# Side-chain changes in a nanobody against a peptidylprolyl isomerase

The binder covers an aromatic pocket on a peptidylprolyl isomerase, together with the neighbouring strands and loops, one of which carries prolines and a lysine. All structures and binding effects here are a model's predictions, presumably reasonable but unmeasured.

Target: KSPMIGDRVYVHYTGRLLNGKKFDSSLDRKEPFVFNVGKGQVIKAWDIGVCSMLKGEVCLMLCKPEYAYGSSGSPPKVPPNATLVFEKMVGL

Starting nanobody: DVQLQESGGGSVQAGGSLTLSCTASGLDASDYDMGWYRQAPGKERELIATIDSDGDIYYKDSVQGRFIITRDNTGDNTKSTVTLQMNRLKPEDTAVYYCNTKRRLILTETWGQGTRVTVSS

The two are predicted to dock like this:
Amino acid sequence: KSPMIGDRVYVHYTGRLLNGKKFDSSLDRKEPFVFNVGKGQVIKAWDIGVCSMLKGEVCLMLCKPEYAYGSSGSPPKVPPNATLVFEKMVGL
Amino acid sequence: DVQLQESGGGSVQAGGSLTLSCTASGLDASDYDMGWYRQAPGKERELIATIDSDGDIYYKDSVQGRFIITRDNTGDNTKSTVTLQMNRLKPEDTAVYYCNTKRRLILTETWGQGTRVTVSS
């Protein structure tokens, strides 16, 4: 029951830097994050990782910068060349 | 769809001030970061300031202390207005300034049409 390319998926997550500092969380918004899988809409790690998740599966995903925000980062919260951790990631 | 409306550009003498404004609509403002980029003739577009949905701010070193970014969302979060107050302007600040908005994790960004700022010696 993994999503197929193009499926609209709803994901809860908390994203942290390696030092533990939170940079983003769907829980702070009290709504799941929504996107279409495999369409290059999101960082590469998510297109790859979410395609392999089962519905309701809880996972931890470690993302190298080349699969995330790269050398540019995403100021102010994500510095250049940051490895990201997505914890308690669950597809709905 | 997200829509951006920019205003506030123009010409000023060195040492002067200008204020740029950008209103984003068609979004949930609690989900979107907003920022300003600029592109001088013959140069690459560069990020100069961002303000995220939590109110955290980034400034490029060359504008730190001179430019002030602020953000005001409507109470229902259906619109967000970001303002860039540009003080002590220098000829090097001459560029087309672009408002930008994006969600975290999303690679696709929305850009304004660009607003020309000219700073004369």

Numbering is sequential along each chain, rather than by an antibody scheme. Each variant is built on the current lead, the best design so far, and compared with it.

## 1. D28M/L105V

Binder Asp28 in CDR1 lies near the like-charged target Glu31. Leu105 in CDR3 fills the target pocket of Tyr13, Phe33, Ile43, Trp46 and Phe86. Due to D28M/L105V, the predicted interaction is undermined.

Met28 finds no lasting contact. Val105 keeps the backbone hydrogen bonds to target Ile43 and Tyr69 and reaches Val42, but loses packing against Tyr13 and Ile43. Valine may underfill the pocket.

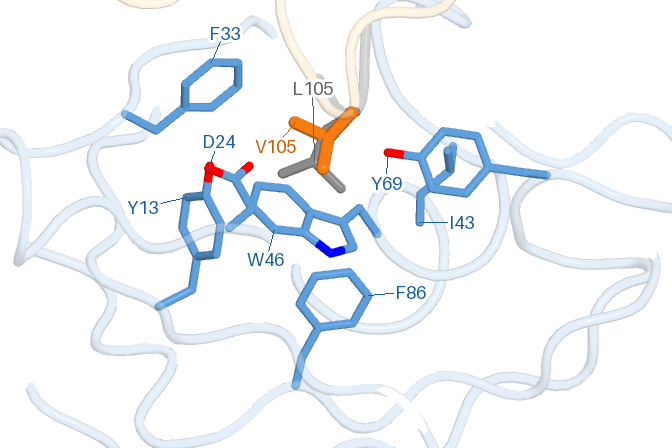
L105V beside target Tyr13, Phe33, Ile43 and Trp46, with the old side chain gray, the new one orange and the target blue. Dashes in these pictures mark polar contacts in a single prediction; the discussion ignores those that don't recur across predictions.

## 2. I106R/T108A

In CDR3, Ile106 rests on target Phe33 and Thr108 grazes target Gln41. In this variant, predicted recognition is better, and it becomes the current lead.

Arg106 stays on Phe33 and adds a hydrogen bond to the target's Val34 backbone, while binder Leu107 gains contact with target Gly40. Ala108 remains peripheral. Arginine's combination of a long stem and polar tip may help, although neither change is isolated.

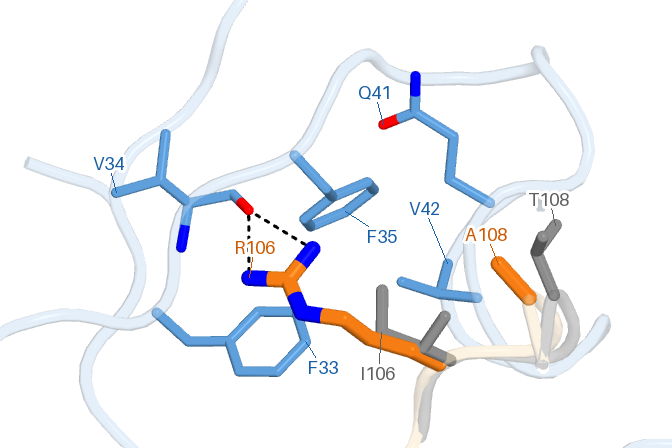
I106R/T108A beside target Phe33, Val34 and Gln41.

## 3. D56N

Asp56 in CDR2 lies against target Pro76 and forms a salt bridge with Lys77. The prediction places D56N below the current lead.

Asn56 retains the proline contact but not the bridge. Binder Asp52 also loses its bridge, and Arg104 its hydrogen bond to the target's Phe23 backbone. Since the shape hardly changes, the negative charge probably matters.

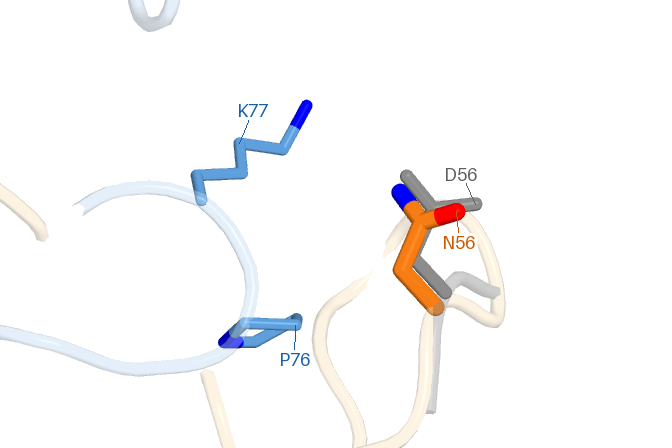
D56N beside target Pro76 and Lys77.

## 4. D52W/L105W

Asp52 in CDR2 contacts target Pro76 and pairs with Lys77, while Leu105 occupies the pocket. With these changes, the modelled interaction is severely undermined.

No reliable placement emerges. Tryptophan may overfill the pocket, and at position 52 it replaces a charge with bulk; either could be responsible.

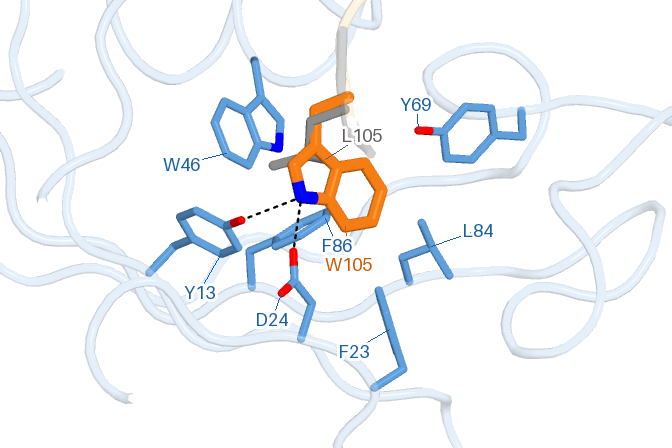
L105W among target Tyr13, Trp46, Tyr69 and Phe86.

## 5. D31N/R104E

Binder Asp31 in CDR1 sits near target Glu31 in the current lead. Arg104 in CDR3 lies against target Asp24, near Lys77, and hydrogen-bonds to the Phe23 backbone. Predicted recognition is far poorer in this variant.

The model cannot settle on a binding arrangement. Glu104 would bring an acid against Asp24, a plausible penalty, though D31N is not tested separately.

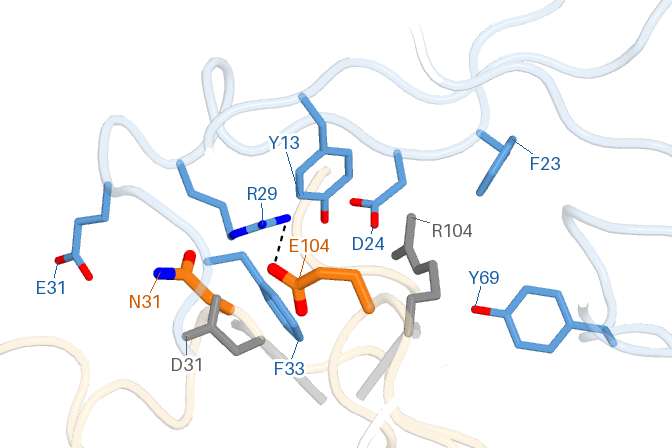
D31N/R104E with target Phe23, Asp24, Arg29 and Glu31.

## 6. D31Q

Binder Asp31 again starts beside the negative charge of target Glu31. The prediction places D31Q above the current lead, which it replaces.

Gln31 hydrogen-bonds to Glu31 and leans on target Arg29. A longer, neutral side chain apparently turns repulsion into useful contact.

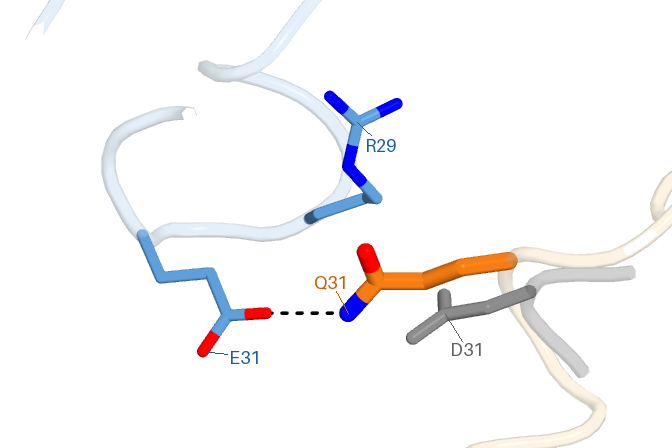
D31Q beside target Arg29 and Glu31.

## 7. Y58I

Tyr58 in CDR2 covers target Pro75 and Pro76. Due to Y58I, the predicted interaction is greatly weakened.

Ile58 reaches only Pro76. Aromatic rings stack well on prolines, and a smaller, branched side chain probably cannot replace that broad face.

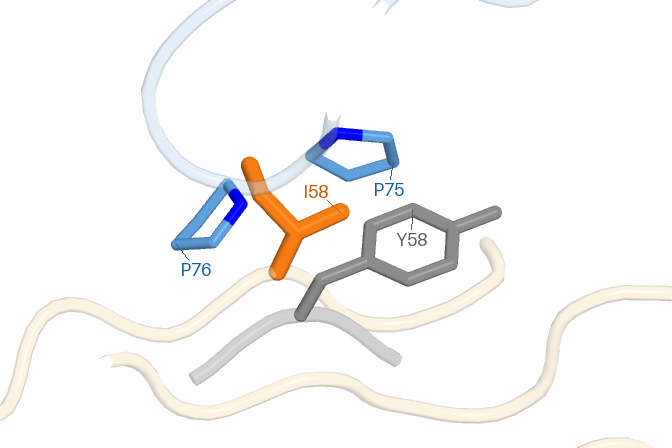
Y58I beside target Pro75 and Pro76.

## 8. D52F/D56S

Binder Asp52 and Asp56 both touch target Pro76 and pair with Lys77. In this variant, computed recognition is much poorer.

No dependable complex is obtained. Removing two of the three acids around Lys77 is a likely cause, consistent with D56N, although phenylalanine's bulk may contribute.

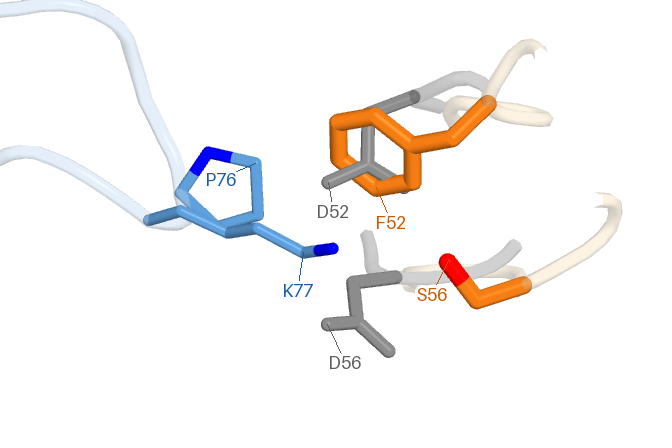
D52F/D56S beside target Pro76 and Lys77.

## 9. D54N/R106Y

Asp54 in CDR2 is the third partner of target Lys77. Arg106 contacts target Phe33 and the Val34 backbone. This variant is predicted to fall below the current lead.

Tyr106 keeps both contacts and adds target Phe35, Gln41 and Val42, while binder Lys102 gains hydrogen bonds to target Ser74 and Pro75. However, Asn54 loses its salt bridge, binder Asp52 and Asp56 leave Pro76, and binder Gln31 leaves Arg29. These losses may outweigh the gains.

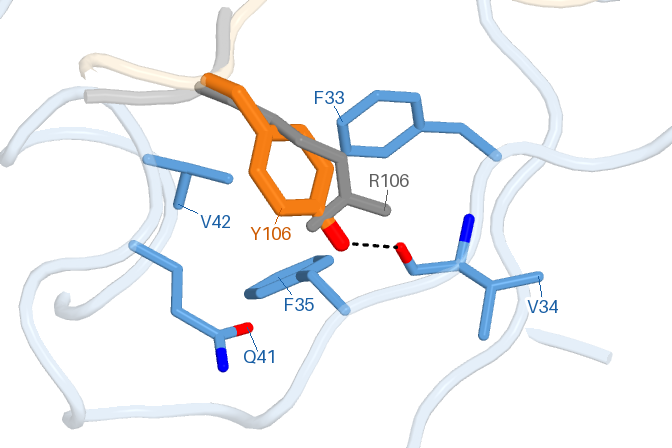
R106Y beside target Phe33, Val34, Phe35, Gln41 and Val42.

## 10. R104E/L107H

Arg104 bonds to the target's Phe23 backbone and here forms a salt bridge with Asp24. Leu107 in CDR3 lies along target Gln41, Val42 and Ile43. These changes strongly undermine the modelled interaction.

Glu104 trades those bonds for hydrogen bonds to target Tyr69 and Ser74 but remains against Asp24. His107 keeps the backbone bond to Gln41 yet packs only against Val42. Binder Asp54 also loses Lys77. Charge repulsion and reduced hydrophobic coverage could both contribute.

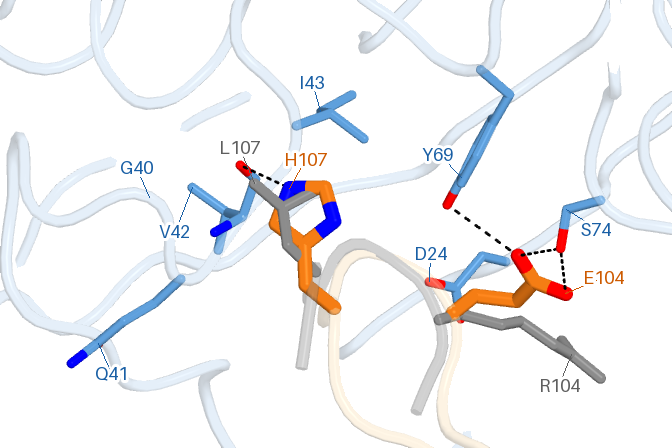
R104E/L107H with target Asp24, Gln41, Val42, Tyr69 and Ser74.

## 11. Q31K/R106Q

Binder Gln31 contacts target Arg29 and Glu31, while Arg106 engages Phe33 and Val34. Predicted recognition is poorer in this variant.

Lys31 gains a salt bridge to Glu31 but leaves Arg29. Gln106 keeps Phe33 without the Val34 hydrogen bond. The new bridge apparently does not compensate for the losses.

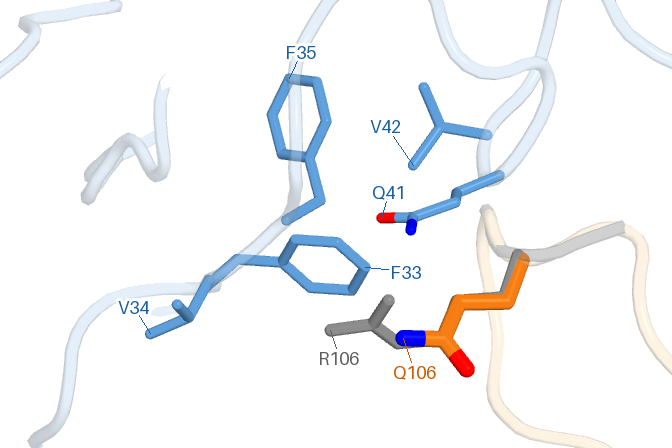
R106Q beside target Phe33 and Val34.

## 12. Q31R/L105R

Binder Gln31 lies beside target Arg29 and Glu31, and Leu105 sits in the aromatic pocket. The model places this variant far below the current lead.

Its position on the target is uncertain. Burying Arg105's charge among hydrophobic residues is probably costly, and Arg31 may also repel Arg29.

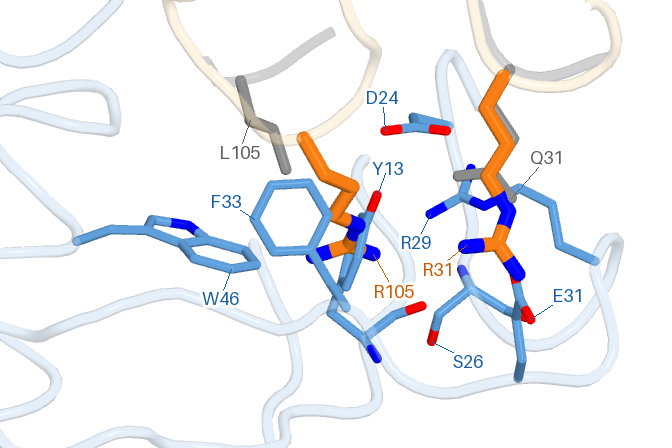
Q31R/L105R laid onto the earlier design's pose, with target Tyr13, Arg29, Glu31, Phe33 and Trp46.

## 13. D28S/L105G

Binder Asp28 is near target Glu31, and Leu105 supplies both pocket packing and backbone hydrogen bonds. Due to these changes, the predicted interaction is sharply weakened.

No convincing arrangement results. Glycine would empty the pocket and loosen CDR3, a likelier explanation than the peripheral D28S, though the two are not separated.

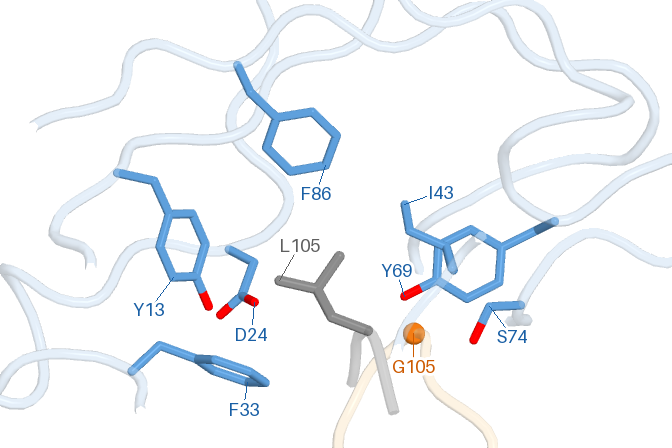
L105G laid onto the earlier design's pose, with target Tyr13, Phe33, Ile43 and Phe86.

## 14. S53G

Ser53 in CDR2 makes no persistent contact with the target. In the S53G variant, predicted recognition is intact, and the current lead stands.

Gly53 likewise stays clear, suggesting that this side chain contributes little.

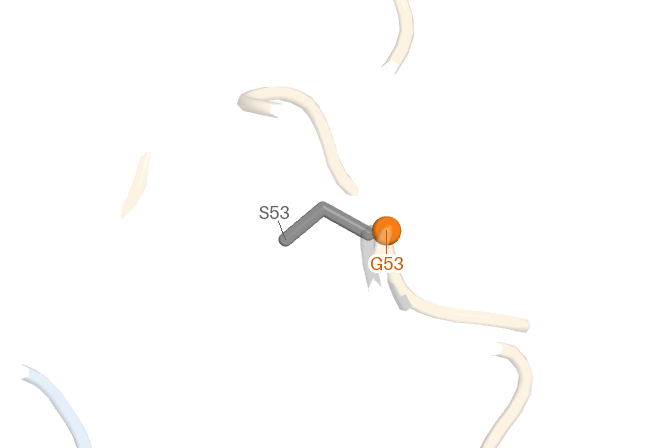
S53G, with no target residue close enough to be drawn.

## 15. Q31L/T50I

Binder Gln31 touches target Arg29 and bonds to Glu31. Thr50 in CDR2 only brushes target Pro75 and Pro76 in the current lead. The prediction puts this variant above that design, and it becomes the current lead.

Leu31 keeps the Arg29 contact without the hydrogen bond, Ile50 settles against Pro75, and binder Asp28 no longer approaches Glu31. Better nonpolar packing and less repulsion may explain the gain, which cannot be assigned to either change alone.

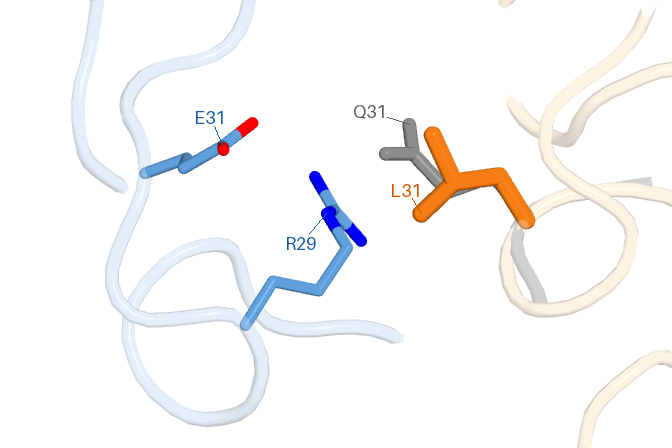
Q31L beside target Arg29 and Glu31.

## 16. S53G/R106I

Binder Ser53 is away from the target, while Arg106 contacts target Phe33 and Val34. With S53G/R106I, the modelled interaction is undermined.

Ile106 retains Phe33 but loses the Val34 hydrogen bond. Because S53G alone is about neutral in the previous lead, the loss probably comes from removing the arginine.

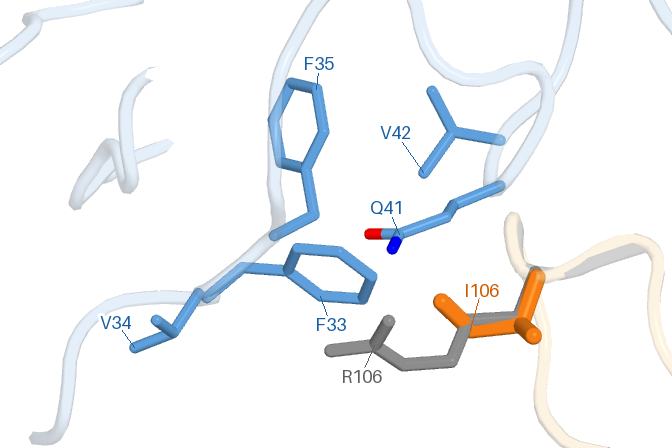
R106I beside target Phe33 and Val34.

## 17. I50V/L107G

Binder Ile50 rests on target Pro75. Leu107 covers target Gly40 through Ile43 and forms a backbone hydrogen bond with Gln41. Predicted recognition is far poorer in this variant.

Val50 only skims the prolines, and Gly107 loses the backbone bond and nearly all packing. Binder Arg104 also releases the target's Phe23 backbone. Shortening both side chains likely removes too much hydrophobic contact, and glycine may unsettle CDR3.

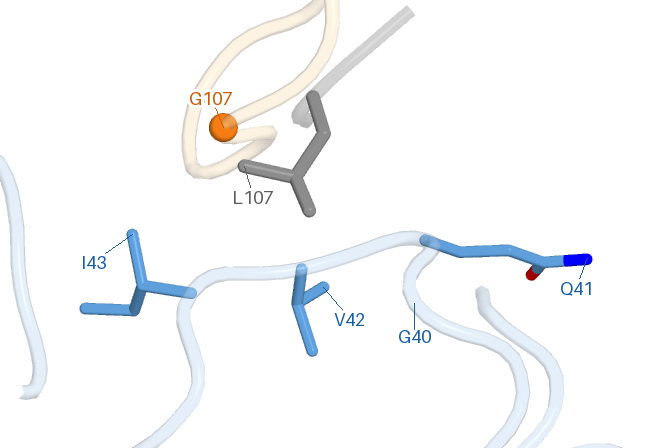
L107G beside target Gly40, Gln41, Val42 and Ile43.

## 18. L105I/R106F

Binder Leu105 fills the pocket, and Arg106 engages target Phe33 and Val34. The prediction places this variant about level with the current lead, which is retained.

Ile105 preserves leucine's contacts and adds target Val42. Phe106 lacks the Val34 bond but spreads over target Phe33, Phe35, Gln41 and Val42. Wider packing may offset the missing hydrogen bond.

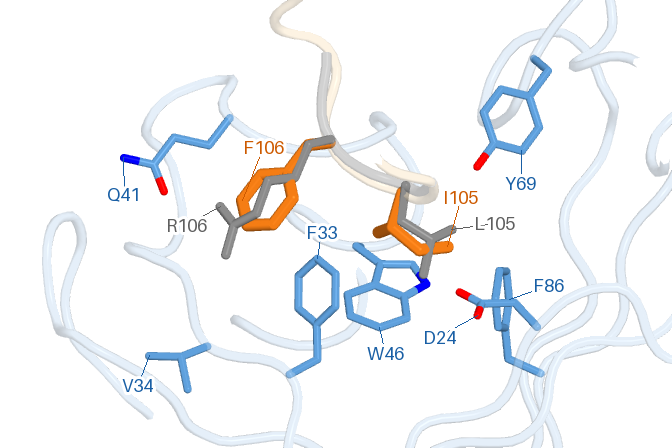
L105I/R106F with target Phe33, Val34, Gln41, Trp46 and Phe86.

## The final design and what the target favors

The best design is variant 15, carrying D31L/T50I/I106R/T108A relative to the start. It is predicted to bind far better than the starting nanobody, with a confidently modelled interface.

Final nanobody: DVQLQESGGGSVQAGGSLTLSCTASGLDASLYDMGWYRQAPGKERELIAIIDSDGDIYYKDSVQGRFIITRDNTGDNTKSTVTLQMNRLKPEDTAVYYCNTKRRLRLAETWGQGTRVTVSS

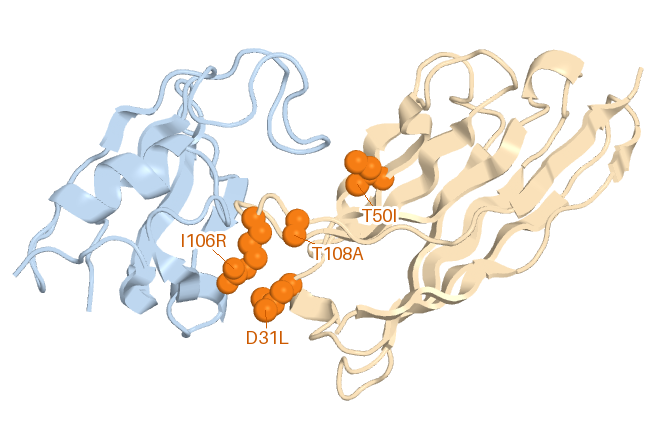
The final complex, with the target pale blue, the binder pale orange and side chains that differ from the start as orange spheres.

In CDR3, the predictions favor a leucine-sized hydrophobic residue at 105 for the aromatic pocket, and leucine at 107 along target Gly40 to Ile43. Arg104 suits the target's Phe23 backbone and acidic Asp24. Position 106 favors arginine, reaching from target Phe33 to Val34, although phenylalanine is tolerated alongside Ile105.

In CDR2, they favor acids at 52, 54 and 56 around target Lys77, with Tyr58 and Ile50 against the prolines. In CDR1, position 31 favors a neutral side chain, such as glutamine or leucine, that reaches target Arg29.

The predictions argue against removing the CDR2 acids or the ring at 58, placing an acid at 104, using glycine or histidine at 107, and putting a small, very bulky or charged residue at 105. Most of these changes appear only in pairs, so the single-change evidence for Asp56 and Tyr58 is the firmest.